Side-Chain Swaps in a Minibinder for a Helix-Turn-Helix Protein

The target was a helix-turn-helix domain-containing protein, and the sequence used may represent just one domain of it.

Target sequence: MEVSMELNPVFARRLYLALLVEHTERPNVPRLIEQTGWPRRTIQDVLKALPGIGIELTFIQDGKRHNDGYYKLSDWGPFDLQWVENREKDLITSVAC

The starting design was a minibinder of 83 residues: MKRLLGEGMTAEEFLEAIKEAMREAKKRKGKKYEKYYKSLEALLKYLEKELEDDDEEVVEQAAQFFDGYGVSKLRRLEEEENQ

Folding the sequences together gives this model.
Amino acid sequence: MEVSMELNPVFARRLYLALLVEHTERPNVPRLIEQTGWPRRTIQDVLKALPGIGIELTFIQDGKRHNDGYYKLSDWGPFDLQWVENREKDLITSVAC
Amino acid sequence: MKRLLGEGMTAEEFLEAIKEAMREAKKRKGKKYEKYYKSLEALLKYLEKELEDDDEEVVEQAAQFFDGYGVSKLRRLEEEENQ
């Protein structure tokens, strides 16, 4: 039996976006919007929510002007990156419309 | 605890697992353990709020991404020290 776990979409969005930040080169809000198709406000709200579940997120400004920089996932906190990666398909399914 | 990992902890069992990991992290000295303790505390407070809102399903699902009973990360942090 193939098992596809349906996760709560609010929680799944947080882990999925964190995984995208981990795997995207220079992840900024425009790139995350492009990858997810989510509204800008949703991306910003989910990024803001990550420290609230124990994930350390930082913004690295690279010395350029006006919003120039990217996010870095500094610490996965209580979550194991490998376990999140192993469940990526379930996360994608749970966040999809 | 008799329940197998992956079959699901109850929400209460998971909160207790987080609290136990916090107690174990507090026994250890070092900034990395303090940081881990703070991350566990944040998750605990978030999940306690979800339970107040009757979202037990979210709490039980979060357990699937929590490494064992939280001690696996402590073990890895200790191994880094001994390298």

The site on the target included the helical residues Phe11, Leu15, Ile53, Trp83, Val84 and Arg87, the strand residue Asp75, and loops spanning Met5 to Asn8 and Gly77 to Asp80. The binder approached it mainly with its second and third helices and the loop following the third.

All structures and binding effects described here were computed, not measured. Each variant was made from the best design so far, called the reference, and compared with it.

1. Leucine 43 to phenylalanine, in the binder's second helix, gave a stronger binder than the starting design by the model's reckoning. Both side chains packed against the target's Ile53, Pro78 and Phe79, so the larger ring probably filled this hydrophobic patch more completely. Elsewhere, binder Ser39 gained a hydrogen bond to the backbone of target Gly54. The variant became the reference.

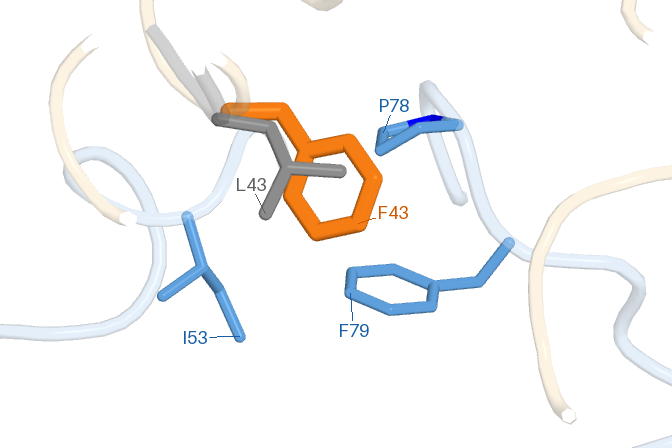
Leucine 43 to phenylalanine beside target Ile53, Pro78 and Phe79, with the old side chain gray, the new one orange and target residues blue. Throughout, dashed lines are the polar contacts of just the one model drawn; the discussion ignores those that don't recur across predictions.

2. With tyrosine 46 to glutamate and phenylalanine 65 to aspartate, the predicted hold on the target was far looser, and no reliable pose emerged. Tyr46, in the second helix, had rested on target Phe11 and Ile53. Phe65, in the third, had nestled among target Phe11, Leu15, Phe79, Trp83, Val84 and Arg87. Burying carboxylates against such largely nonpolar surfaces was probably costly, although neither swap could be blamed individually. Both were discarded.

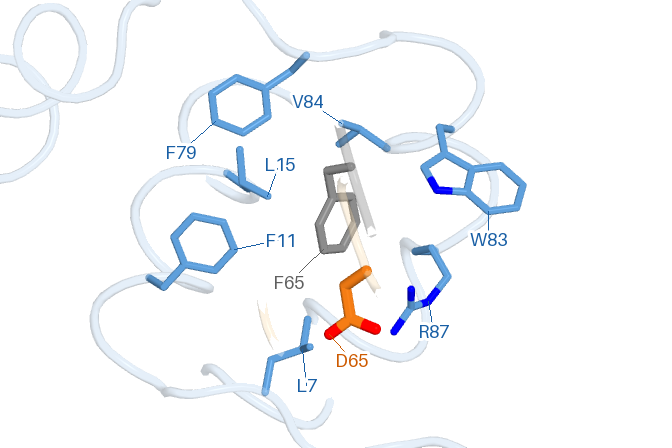
Phenylalanine 65 to aspartate, laid onto the earlier pose, near target Phe11, Leu15, Phe79 and Trp83.

3. The outcome of glutamine 64 to valine, in the third helix, was essentially no change in predicted engagement. Glutamine had hydrogen-bonded to target Arg87, whereas valine packed against Arg87 and Met5. The new nonpolar contact apparently just offset the lost bond, and the reference stood.

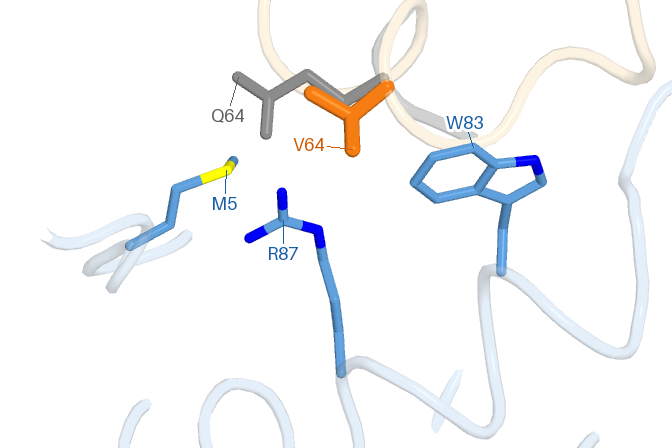
Glutamine 64 to valine beside target Met5, Trp83 and Arg87.

4. Phenylalanine 65 to methionine produced a weaker binder in the model. Methionine still touched target Leu15, Phe79 and Arg87 and kept the backbone hydrogen bond with Asp80, but it lost Phe11, Trp83 and Val84. Hydrophobicity alone seemed insufficient where a broad ring had spanned the pocket. Phenylalanine was retained.

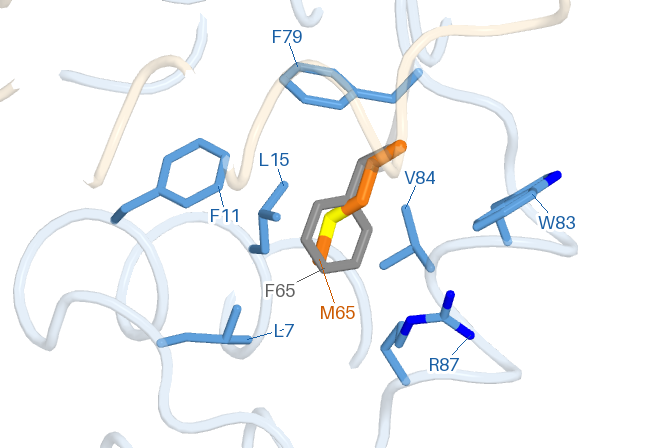
Phenylalanine 65 to methionine among target Phe11, Leu15, Phe79, Trp83, Val84 and Arg87.

5. Glutamine 64 to phenylalanine made the computed hold firmer. The ring gave up the hydrogen bond to target Arg87 and lay against Met5. Since valine had also reached Met5 without benefit, the gain plausibly came from the larger nonpolar face of the ring. This variant became the reference.

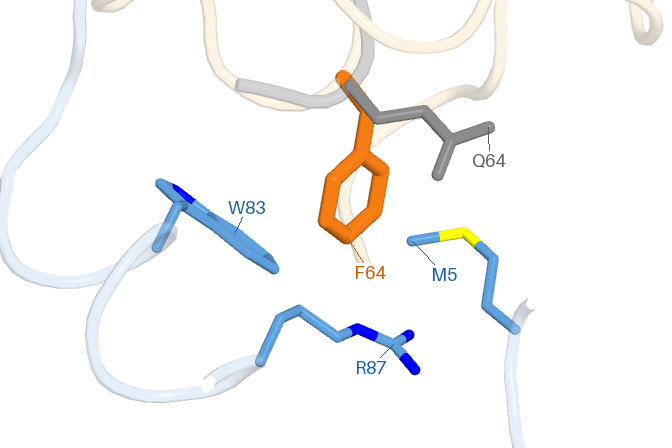
Glutamine 64 to phenylalanine beside target Met5, Trp83 and Arg87.

6. Aspartate 67 to lysine, in the loop after the third helix, brought a large loss in predicted engagement. Aspartate had sat close to the like charge of target Asp80, so a positive residue might have seemed attractive. Lysine, however, packed against Trp83 instead of pairing with Asp80, and the backbone hydrogen bond with target Pro78 disappeared. Binder Ser39 and Phe64 also lost contacts, suggesting that the pose had shifted. The swap was dropped.

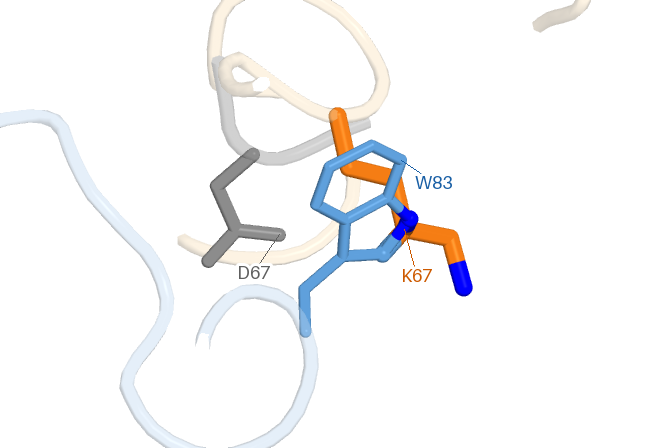
Aspartate 67 to lysine near target Trp83, with the old binder laid onto the new pose.

7. Phenylalanine 43 to isoleucine was reckoned by the model to weaken binding. Isoleucine met the same target residues, Ile53, Pro78 and Phe79. Like the original leucine, it probably covered them less fully than the ring did. Phenylalanine stayed.

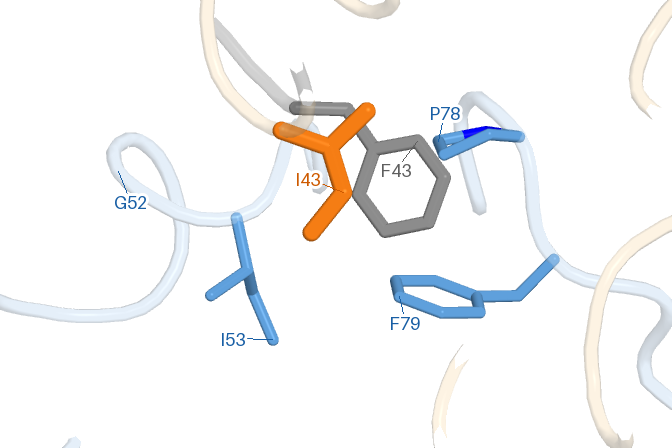
Phenylalanine 43 to isoleucine beside target Ile53, Pro78 and Phe79.

8. Phenylalanine 65 to glutamate together with lysine 73 to isoleucine left the predicted hold far looser, with no dependable placement on the target. Lys73, in the fourth helix, had formed a salt bridge with target Asp75 and a hydrogen bond to the backbone of Gly77, neither of which an isoleucine side chain could supply. A charge in the pocket occupied by Phe65 was also a likely liability, but the two effects could not be separated. Neither swap was kept.

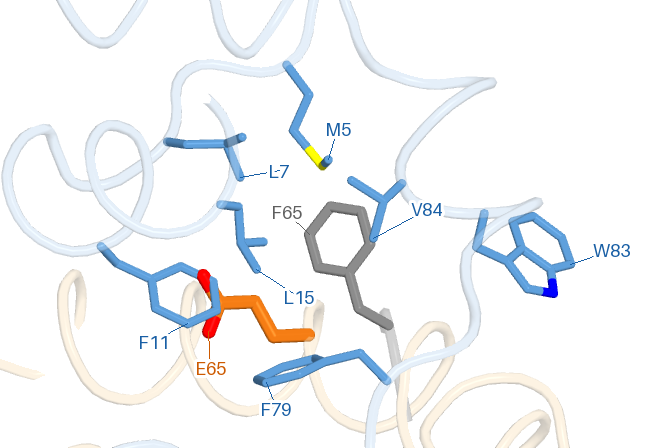
Phenylalanine 65 to glutamate, laid onto the earlier pose, near target Leu7, Phe11, Leu15 and Phe79.

9. The computed outcome of glutamine 61 to glutamate, in the third helix, was a large loss. Glutamine had hydrogen-bonded to the backbone of target Glu6 and Asn8 while packing on Leu7 and Phe11. Glutamate kept the packing and the Asn8 bond but lost the bond to Glu6. An amide can both donate and accept hydrogen bonds, whereas a carboxylate only accepts, and partly burying the charge may have added to the cost. The reference was unchanged.

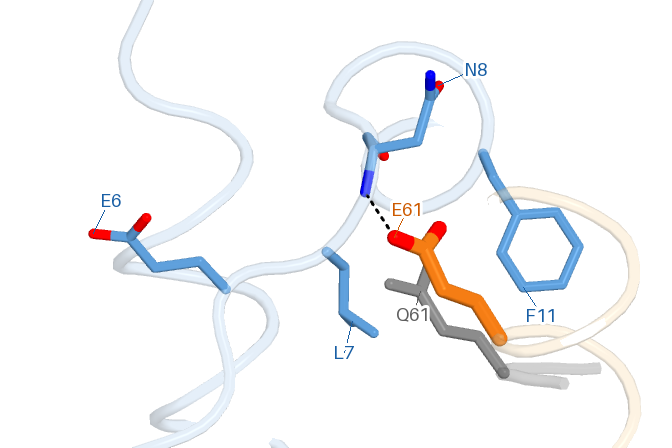
Glutamine 61 to glutamate beside target Glu6, Leu7, Asn8 and Phe11.

10. Tyrosine 36 to phenylalanine with tyrosine 46 to phenylalanine, both in the second helix, gave a much weaker binder in the model. Position 36 only grazed the target around Gly77 before and after, and position 46 still packed on Phe11 and Ile53. These contacts did not explain the result, although binder Ser39 and Phe65 lost their hydrogen bonds to the backbone of target Gly54 and Asp80, respectively. Both tyrosines were retained.

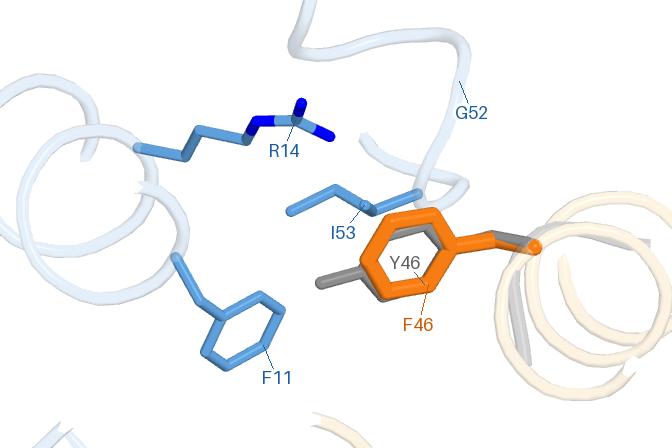
Tyrosine 46 to phenylalanine beside target Phe11, Arg14 and Ile53.

11. With arginine 3 to asparagine and aspartate 67 to asparagine, the modelled hold was firmer. Position 3, in a loop, had no lasting target contact in either form. Asn67 removed the like charge beside target Asp80, kept the backbone bond with Pro78, added a hydrogen bond to the backbone of Gly77, and packed along Pro78, Phe79 and Asp80. This made it the likelier contributor, though it was not tested alone. Both swaps entered the reference.

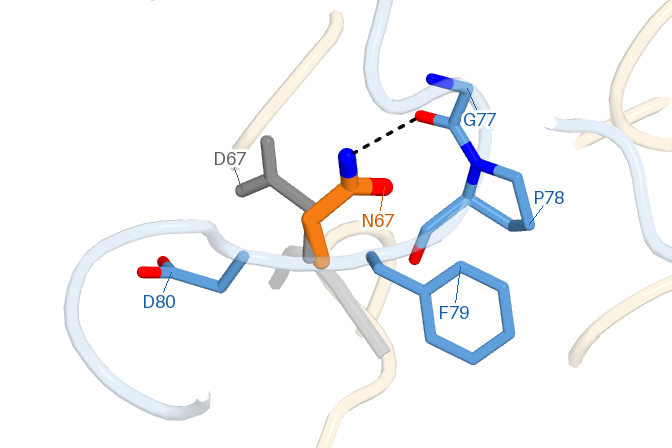
Aspartate 67 to asparagine beside target Gly77, Pro78, Phe79 and Asp80.

12. Valine 58 to threonine, in the third helix, caused a large loss in predicted engagement. Valine had packed against target Asn8 and Phe11. Threonine still touched Phe11 and hydrogen-bonded to Asn8, while binder Gln61 lost its contact with Phe11. The new bond apparently did not repay the cost of replacing a methyl group with a hydroxyl beside the aromatic ring. Valine stayed.

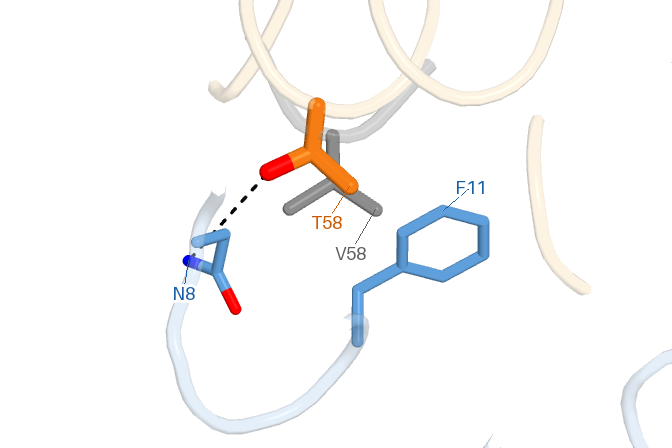
Valine 58 to threonine beside target Asn8 and Phe11.

13. Leucine 40 to tyrosine, in the second helix, yielded a weaker binder by the model's estimate. Both residues packed on target Pro78, so the added bulk found no new partner. The contacts offered no clear reason for the decline, and leucine was kept.

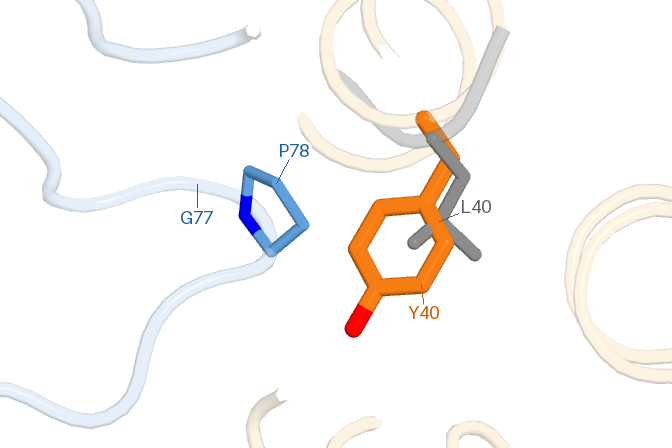
Leucine 40 to tyrosine beside target Gly77 and Pro78.

14. Asparagine 67 to lysine loosened the predicted hold. Lysine merely brushed target Trp83, giving up the hydrogen bonds and packing along Gly77 to Asp80. Binder Tyr69 moved against that loop, evidently without making up the difference. As in variant 6, the long side chain seemed ill suited to a place where shorter ones had fitted closely. Asparagine remained.

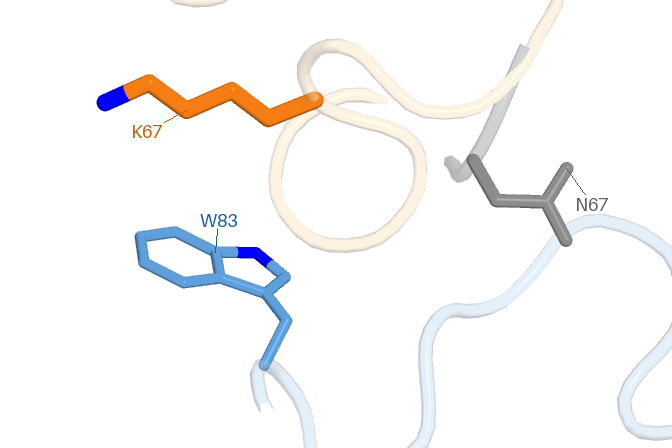
Asparagine 67 to lysine near target Trp83, with the old binder laid onto the new pose.

15. The computed outcome of serine 39 to aspartate, in the second helix, was a large loss, and the model could not settle on a pose. Serine had lain against target Gly54 and Gly77, hydrogen-bonding to the backbone of Gly54. So close an approach probably left little room for a larger, charged group, particularly with target Asp75 nearby. The swap was rejected.

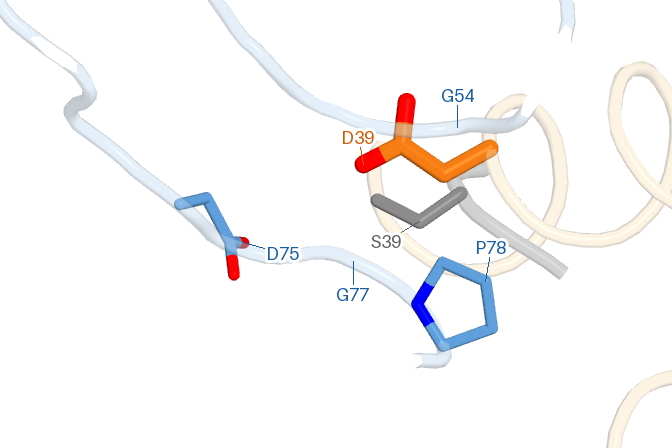
Serine 39 to aspartate, shown with target Gly54, Asp75, Gly77 and Pro78.

16. Lysine 35 to leucine, in the second helix, gave a stronger binder by the model's reckoning. Lysine had formed salt bridges with target Glu56 and Asp75, whereas leucine made no persistent target contact. Elsewhere, binder Glu57 gained a hydrogen bond to target Asn8. Exposed salt bridges often contribute little, but the contacts did not clearly account for the gain. The swap was carried forward.

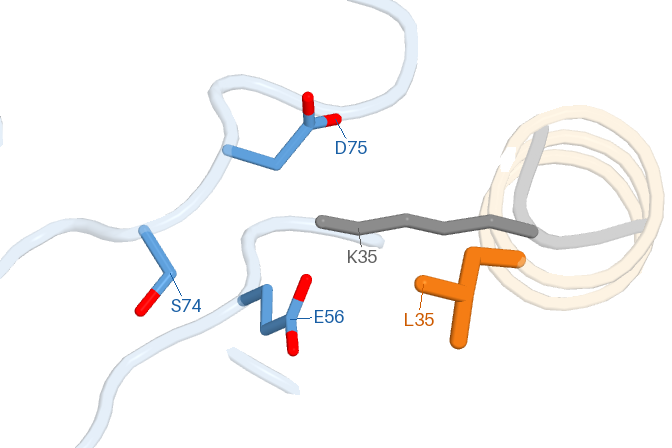
Lysine 35 to leucine near target Glu56, Ser74 and Asp75.

Variant 16 was the best design overall, with a confidently modelled interface and far better predicted binding than the start. It carried arginine 3 to asparagine, lysine 35 to leucine, leucine 43 to phenylalanine, glutamine 64 to phenylalanine and aspartate 67 to asparagine.

Final sequence: MKNLLGEGMTAEEFLEAIKEAMREAKKRKGKKYELYYKSLEAFLKYLEKELEDDDEEVVEQAAFFFNGYGVSKLRRLEEEENQ

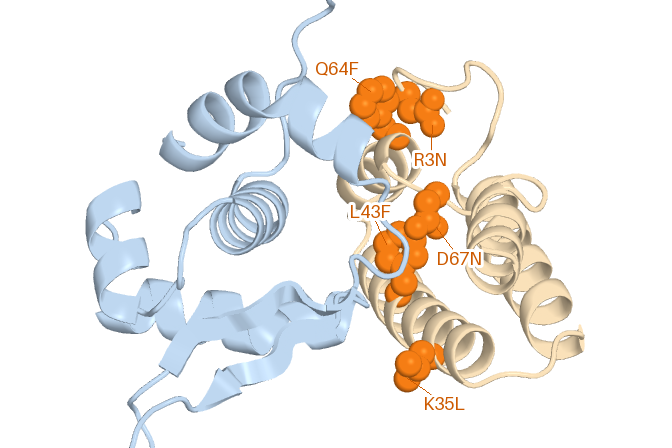
The final complex, with the target pale blue, the binder pale orange and side chains that differ from the start as orange spheres.

The predictions favored aromatic rings on the target's hydrophobic surface: binder Phe65 in the pocket around Phe11, Leu15 and Phe79, Phe43 over Ile53 and Pro78, and Phe64 against Met5, Trp83 and Arg87. Around these, they favored nonpolar Val58 beside target Phe11, leucine rather than tyrosine at binder position 40, and retention of the Tyr36 and Tyr46 pair. Where the target presented backbone, they favored neutral hydrogen-bonding residues: small Ser39 at target Gly54, Gln61 at Glu6 and Asn8, and Asn67 along the Gly77 to Asp80 loop.

The modelled results argued against acidic residues at binder positions 39 and 61, lysine at 67, a hydroxyl at 58, and smaller or more flexible replacements for the rings at 43 and 65. Acids at 46 and 65 also looked unfavorable, though they were tried only in paired swaps. The salt bridges from position 35 appeared dispensable, suggesting that this target rewarded close fit more than matched charges.